Side-chain mutations in a minibinder against 5'-deoxynucleotidase SO_2484

The target was the 5'-deoxynucleotidase SO_2484 from Shewanella oneidensis.

Target sequence: MSHLFAHLARMKLIQRWPLMYNVRTENVQEHSLQVAMVAHALVIISNRKFGTTLDAHQATSLAIFHDASEILTGDLPTPVKYFNKEIEAEYKKIEAIAEQRMLDMVPDEFKEDYRSLFISDYADPTYKAIVKSADTLCAYLKCLEENRAGNTEFNTARKRLEAMLESNPNPAVKYFMDCFVPSFTLNLDEINKML

Starting binder sequence: GKRERKMAVVRQLIKEAKEIEADFDADDDNDDAHQERIVAQLADIARRVGEEFNPNFEDTFMKLIRLGREGGVLKSAIKLIQAELEILLKKLSQ

The predicted pose of the binder on its target:
């Protein structure tokens, strides 16, 4: 018997942005799905527009599980994780233990199929970078959605995330920003119109 | 007022968490009984921050304590709890 999927199901109970006033709350499970969809798009753009030969399914799977260890650590805000170099190192120790516990719940015959999904150090760095970019994009999209609802709580986060995205070396990120992000300021009737 | 009271609570919790770290560092052995005593002190901090702010703080702190204790890195949990309290204090002061 394994408790793996009972634990994974609890991802939907973890609220993101807990120190911010949120017009609509976001949980870790729905965030992970959005990151997976964006990571998939980044690979497709990269392959079709920029000549790479990446596997979009690999990026998607990595994105789905990339925050699963938060069921064990909780959602620690970015300022806490990167408070200073000492704290960053302490966080990585805790994170590694949580990641290993996620893997330990996988039945032995399947552990190798899940190792790179749960243990960050075993994931291919190229796909980790894509998922990180998708994660930053999704955080930026959250800020835009909150702004559209009239909420200024996310203004500082939005500016910081925008700067990070503008400096991102992956050209697929710029393509995504130019092609898909402008629609996030539009209402349902506006996005239903023919272009 | 209410904001200043909350800041005073957080300052006290930071002080206690630093005292716990000093206690951990001063003990060469940190045997099972000593670590369980530290866990109880950290759990009290978790309860108090949860009561003062929201249950999400208590839940997160308890998760860190559990991972630190069971994973043999209790000091990491102490340091992360301190960092989260420091960030909370900074936000209250703004």
């Amino acid at each position: 018997m394994s408790h793996l999927f009972a634990h994974l199901a609890r991802m939907k109970l973890i609220q993101r942005w807990p120190l911010m006033y949120n017009v609509r709350t976001e949980n870790v499970q729905e965030h992970s799905l959005q990151v997976a969809m964006v990571a998939h798009a980044l690979v497709i753009i990269s392959n079709r527009k920029f000549g790479t030969t990446l596997d979009a399914h690999q990026a998607t799977s990595l994105a789905i599980f990339h925050d699963a260890s938060e069921i064990l650590t909780g959602d620690l805000p970015t300022p806490v994780k990167y408070f200073n170099k000492e704290i960053e190192a302490e966080y990585k120790k805790i994170e590694a233990i949580a990641e290993q516990r996620m893997l330990d719940m996988v039945p032995d015959e399947f552990k190798e199929d899940y190792r790179s999904l749960f243990i960050s150090d075993y994931a291919d760095p190229t796909y980790k970078a894509i998922v990180k970019s998708a994660d930053t994009l999704c955080a930026y999209l959250k800020c835009l959605e909150e702004n559209r609802a009239g909420n200024t709580e996310f203004n500082t986060a939005r500016k910081r995330l925008e700067a990070m995205l503008e400096s991102n070396p992956n050209p697929a990120v710029k393509y995504f920003m130019d092609c898909f992000v402008p629609s996030f300021t539009l209402n349902l009737d506006e996005i239903n119109k023919m272009l | 007022g209410k904001r200043e009271r909350k800041m005073a609570v957080v300052r006290q919790l930071i002080k206690e968490a630093k005292e716990i770290e000093a206690d951990f560092d001063a003990d060469d052995d940190n045997d099972d009984a000593h670590q369980e005593r530290i866990v109880a002190q950290l759990a009290d901090i978790a309860r108090r921050v949860g009561e003062e702010f929201n249950p999400n703080f208590e839940d997160t702190f308890m998760k860190l304590i559990r991972l630190g204790r069971e994973g043999g890195v209790l000091k990491s949990a102490i340091k992360l709890i301190q960092a989260e309290l420091e960030i909370l204090l900074k936000k209250l002061s703004q």

Nothing was measured in the laboratory, and all structures and effects on binding are computed predictions.

The first mutant changed K to R at position 63, in helix 3 of the binder, where the lysine lay against target L72 and T73. It ranked about level with the starting design, which remained the parent. The arginine kept those contacts and added a hydrogen bond to the backbone of target I71, without evident benefit.

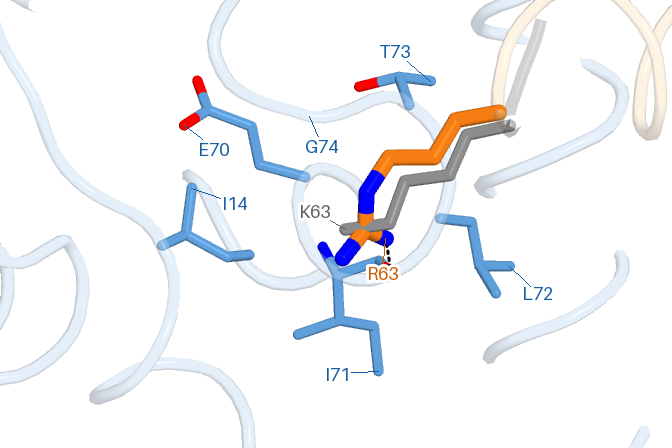
K to R at position 63 near target I71, L72 and T73, with the old side chain gray, the new one orange and target residues blue. Each close-up shows one of several predicted models, with close polar atoms joined by dashes; the text counts only contacts that most of the models share.

A turn along the helix, L to M at position 67 replaced a leucine that touched target L72, T73, I94, A98 and R101. The mutant ranked slightly better and became the parent. Methionine retained L72, I94 and A98, and its flexible chain may have fitted this nonpolar patch more easily. Elsewhere, binder K91 left target L19 for a salt bridge with target E153.

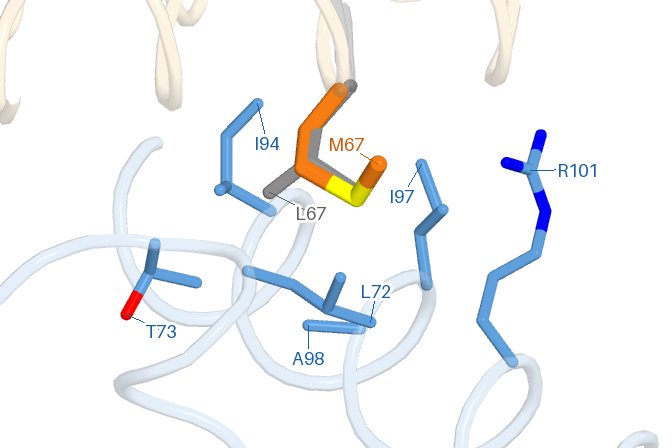
L to M at position 67, with target L72, I94, A98 and R101.

K to R at position 63 was tried again in this parent, where the lysine contacted target I71, L72 and T73 and hydrogen-bonded to the I71 backbone. The calculation favored neither residue, so lysine stayed. Arginine made the same bond with less packing on I71, and apparently offered nothing new.

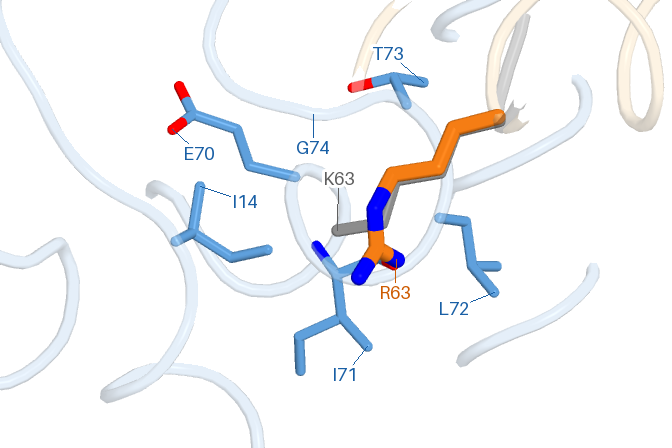
K to R at position 63 in the M67 parent, with target I71, L72 and T73.

The mutation F to L at position 57 removed an aromatic ring in helix 3 that rested on target L19. The ranking hardly moved, and the parent was kept. Leucine only grazed L19, which suggested that the ring's contact was worth little, or that binder K91 compensated by moving against L19.

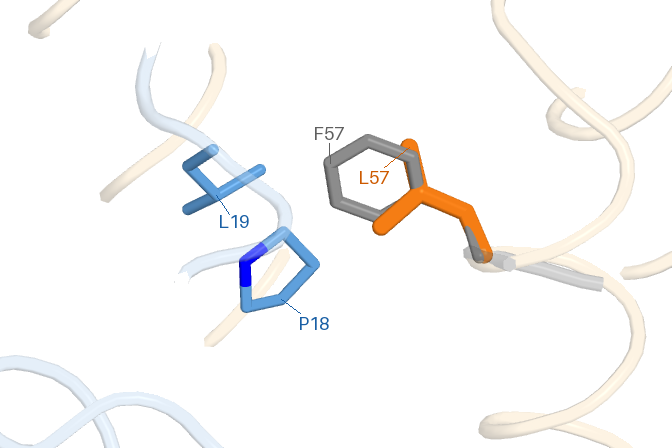
F to L at position 57, beside target P18 and L19.

Binder L64, also in helix 3, packed against target L76. Changing L to Q at position 64 was predicted to destabilize the complex, and leucine was retained. Glutamine still reached L76, but a polar amide was probably a poor partner for that hydrocarbon side chain. The salt bridge from binder K91 to target E153 was also lost.

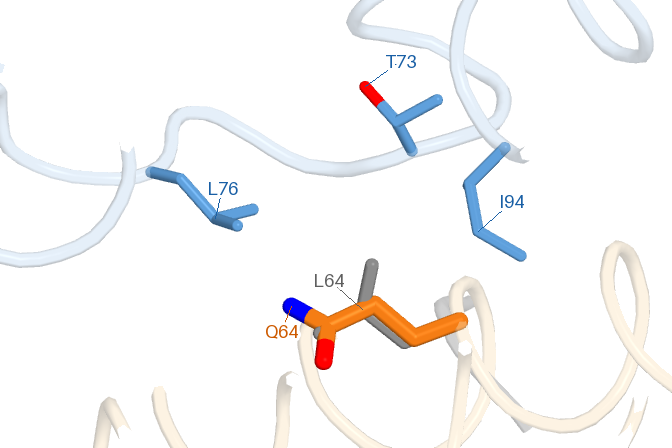
L to Q at position 64, with target T73, L76 and I94.

In the binder loop before helix 3, N to K at position 54 replaced a residue that only brushed target P18. This mutant ranked much like the parent and was set aside. The lysine donated a hydrogen bond to the P18 backbone, a gain perhaps offset by the loss of the bridge between binder K91 and target E153.

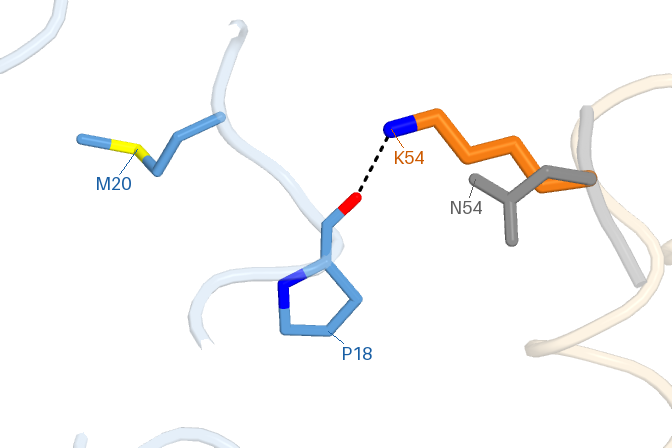
N to K at position 54, near target P18 and M20.

In helix 4, L to R at position 80 altered a leucine seated against target L76, Y91 and I94. The mutant ranked far worse and was discarded. It could not be placed reliably on the target, so its contacts were unknown. A likely explanation was the cost of burying a long, charged side chain among largely nonpolar neighbors.

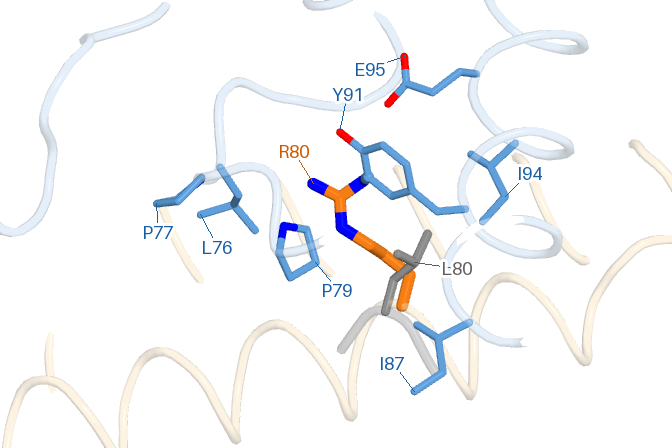
L to R at position 80, with target L76, Y91 and I94.

The threonine replaced in T to L at position 60 sat in helix 3, in light contact with target T73, G74, D75 and L76. The calculation disfavored the mutation, and threonine stayed. Leucine packed against G74 and L76, but binder L64 lost target L76, and binder K63 and K91 lost their bonds to target I71 and E153. The bulkier branched side chain may have crowded its neighbors.

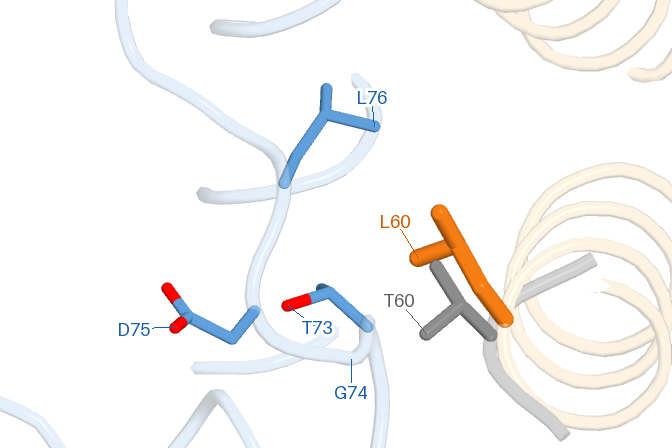
T to L at position 60, alongside target T73, G74, D75 and L76.

G to K at position 71 added a side chain late in helix 3, where glycine had scarcely met target I97 and R101. It ranked worse and was not carried forward. The lysine lay against both residues, but space there may have been tight, and its positive charge was probably unwelcome beside R101.

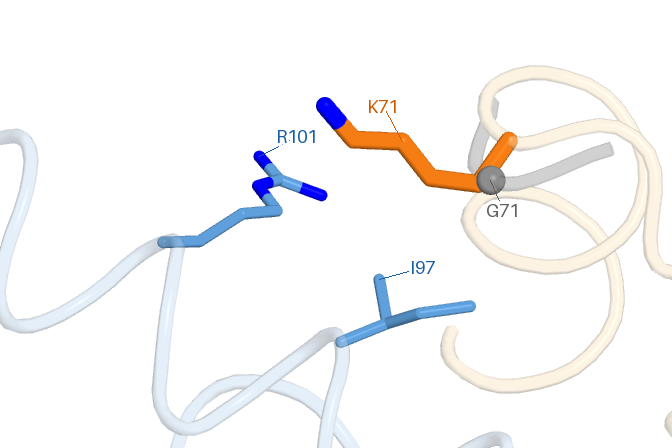
G to K at position 71, facing target I97 and R101.

Early in the same helix, N to Q at position 56 lengthened a side chain that touched target Q15. This mutation was predicted to stabilize the complex and joined M67 in the parent. Glutamine kept the contact and formed a hydrogen bond to the Q15 backbone. Its extra methylene group presumably brought the amide within bonding distance.

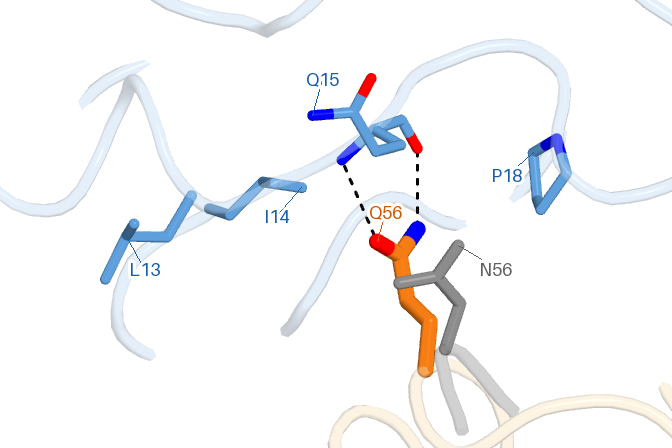
N to Q at position 56, with target I14, Q15 and P18.

G to L at position 71 returned to the glycine lying at the edge of contact with target I97 and R101. The calculation strongly disfavored it, and glycine remained. Leucine pressed on target L72 and R101, the binder shifted, and binder Q56 and K63 lost their backbone partners at target Q15 and I71, although Q56 found another at target P18. Since charged and nonpolar replacements both fared badly, lack of room was the likely common cause.

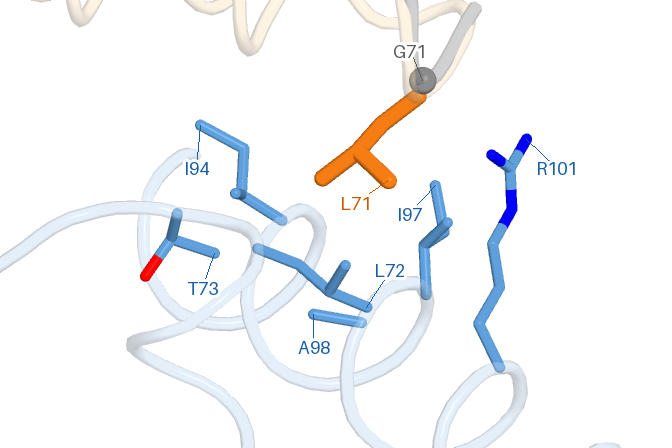
G to L at position 71 near target L72, I97 and R101, with the old binder laid onto the new pose.

With Q56 in place, K to R at position 63 again replaced the lysine that bonded to the backbone of target I71 and touched I71, L72 and T73. This time the mutant ranked worse, leaving the parent unchanged. Arginine kept the hydrogen bond and lost the packing on I71. The same loss had been harmless earlier, so the contacts did not explain the difference.

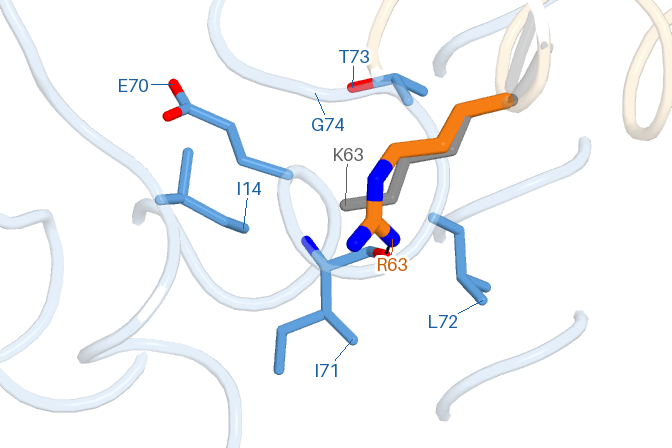
K to R at position 63 in the Q56 parent, with target I71, L72 and T73.

Binder V73, in the loop between helices 3 and 4, made glancing contact with target K93, I94 and I97. The mutation V to E at position 73 was predicted to destabilize the complex and was dropped. Glutamate lay against K93 and I97 without forming a salt bridge, and binder M67 lost touch with target I94. A carboxylate may have been costly at the rim of this nonpolar patch.

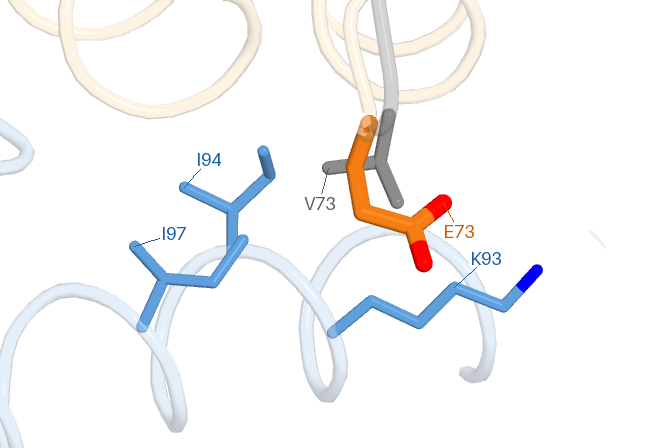
V to E at position 73, near target K93, I94 and I97.

E to D at position 36 shortened a residue in helix 2 that had no lasting contact with the target. The calculation was indifferent, and glutamate was kept. Aspartate likewise stayed clear of the interface and preserved the charge, which probably accounted for the result.

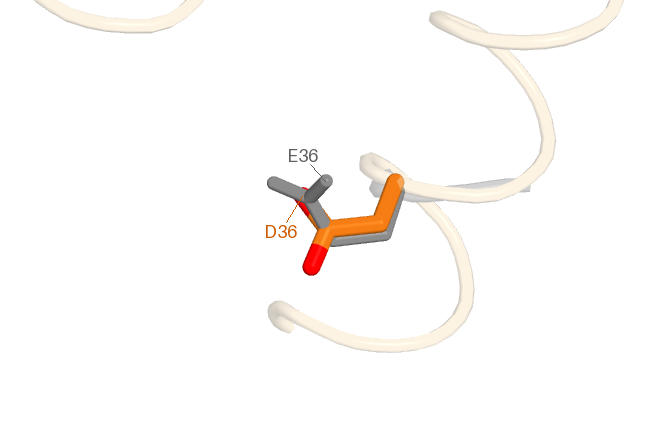
E to D at position 36, with no target residue near enough to be drawn.

M to I at position 67 put a branched side chain where methionine met target L72, I94 and A98. The two designs ranked about equally, and methionine stayed. Isoleucine held L72 and I94 while trading A98 for target I97 and R101, suggesting that the patch could accept more than one hydrophobic shape.

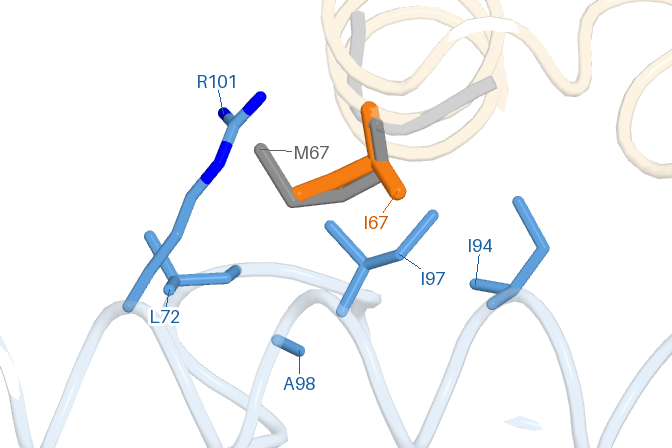
M to I at position 67, with target L72, I94, I97, A98 and R101.

Binder E70, in helix 3, formed a salt bridge with target R101. Changing E to D at position 70 was slightly disfavored by the calculation, so the parent stood. Aspartate preserved the bridge, and its backbone gained a hydrogen bond to R101. These contacts gave no clear reason for the small penalty, though the longer glutamate may have reached its partner more comfortably.

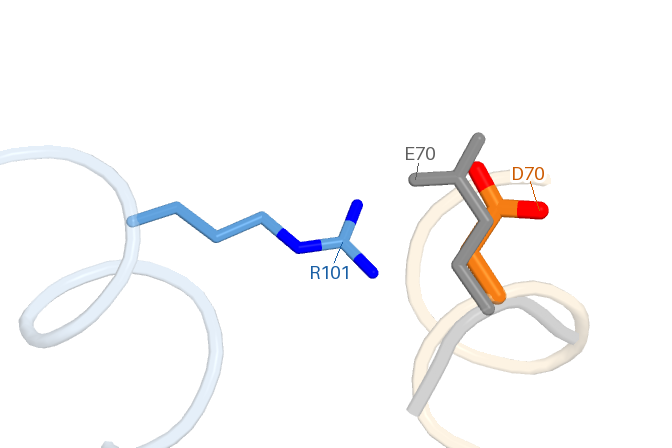
E to D at position 70, opposite target R101.

Q to L at position 56 removed the amide from the residue that touched target Q15 and bonded to its backbone. The mutant ranked worse, and glutamine was retained. Leucine still packed against Q15 but could not make the hydrogen bond. Asparagine had also lacked it, so both comparisons pointed to that bond as the source of glutamine's advantage.

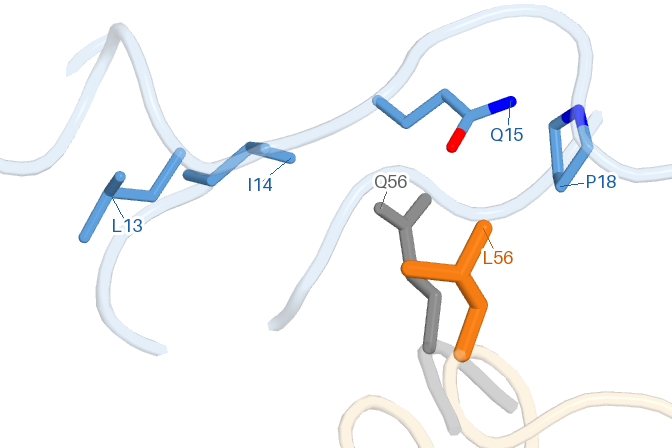
Q to L at position 56, with target I14, Q15 and P18.

T to Q at position 60 replaced the threonine that skimmed the target from T73 to L76. No real change in stability was predicted, and the mutation was not adopted. Glutamine contacted target G74 and L76 and hydrogen-bonded to the T73 backbone. Unlike leucine at this position, it left binder L64 against target L76, which may explain why it was tolerated.

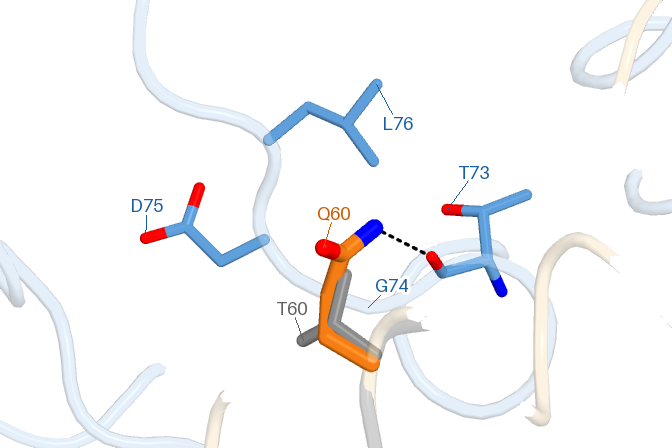
T to Q at position 60, alongside target T73, G74, D75 and L76.

In helix 4, E to F at position 84 exchanged a glutamate lying against target V80 for an aromatic residue. The calculation favored this mutant, and it became the parent. Phenylalanine covered target P77 as well as V80, while binder F57 gained contact with target P18. The ring probably suited the nonpolar proline and valine better than a charged group had.

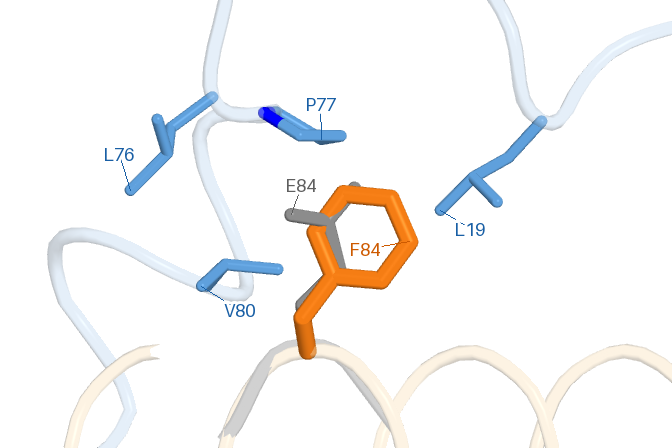
E to F at position 84, with target L19, L76, P77 and V80.

The best design thus combined L to M at position 67, N to Q at position 56 and E to F at position 84. It ranked far better than the start, and its interface was predicted with confidence.

Final binder sequence: GKRERKMAVVRQLIKEAKEIEADFDADDDNDDAHQERIVAQLADIARRVGEEFNPQFEDTFMKLIRMGREGGVLKSAIKLIQAFLEILLKKLSQ

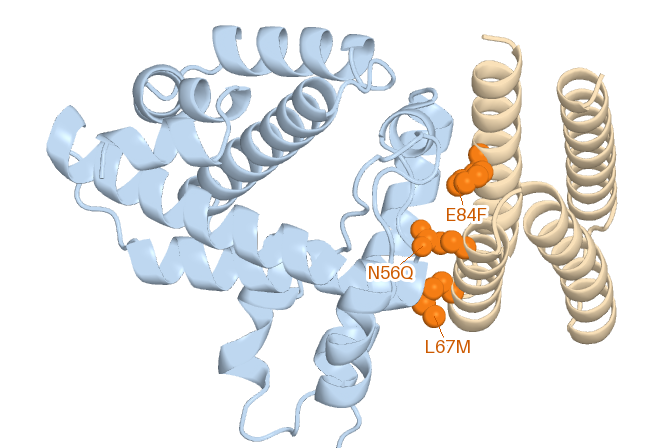
The whole final complex, with the target pale blue, the binder pale orange and the side chains that differ from the start as orange spheres.

Overall, the predictions favored a binder that presented a hydrophobic face on helices 3 and 4. Binder L80 lay against target Y91 and I94, L64 against target L76, methionine or isoleucine at 67 against target L72 and I94, and F84 against target P77 and V80. Binder A83 and I87 extended this face to target F83 but were never varied.

Around that face, the calculation preferred polar side chains of suitable reach: glutamine at 56 for the backbone of target Q15, lysine at 63 for the backbone of target I71 and, narrowly, glutamate at 70 for target R101. Binder S76 and K79, also unvaried, bonded to target E90 and E86, respectively. The changes to avoid, according to the predictions, were polar or charged groups at 64, 73 and especially 80, leucine at 56 or 60, and a large side chain in place of glycine at 71.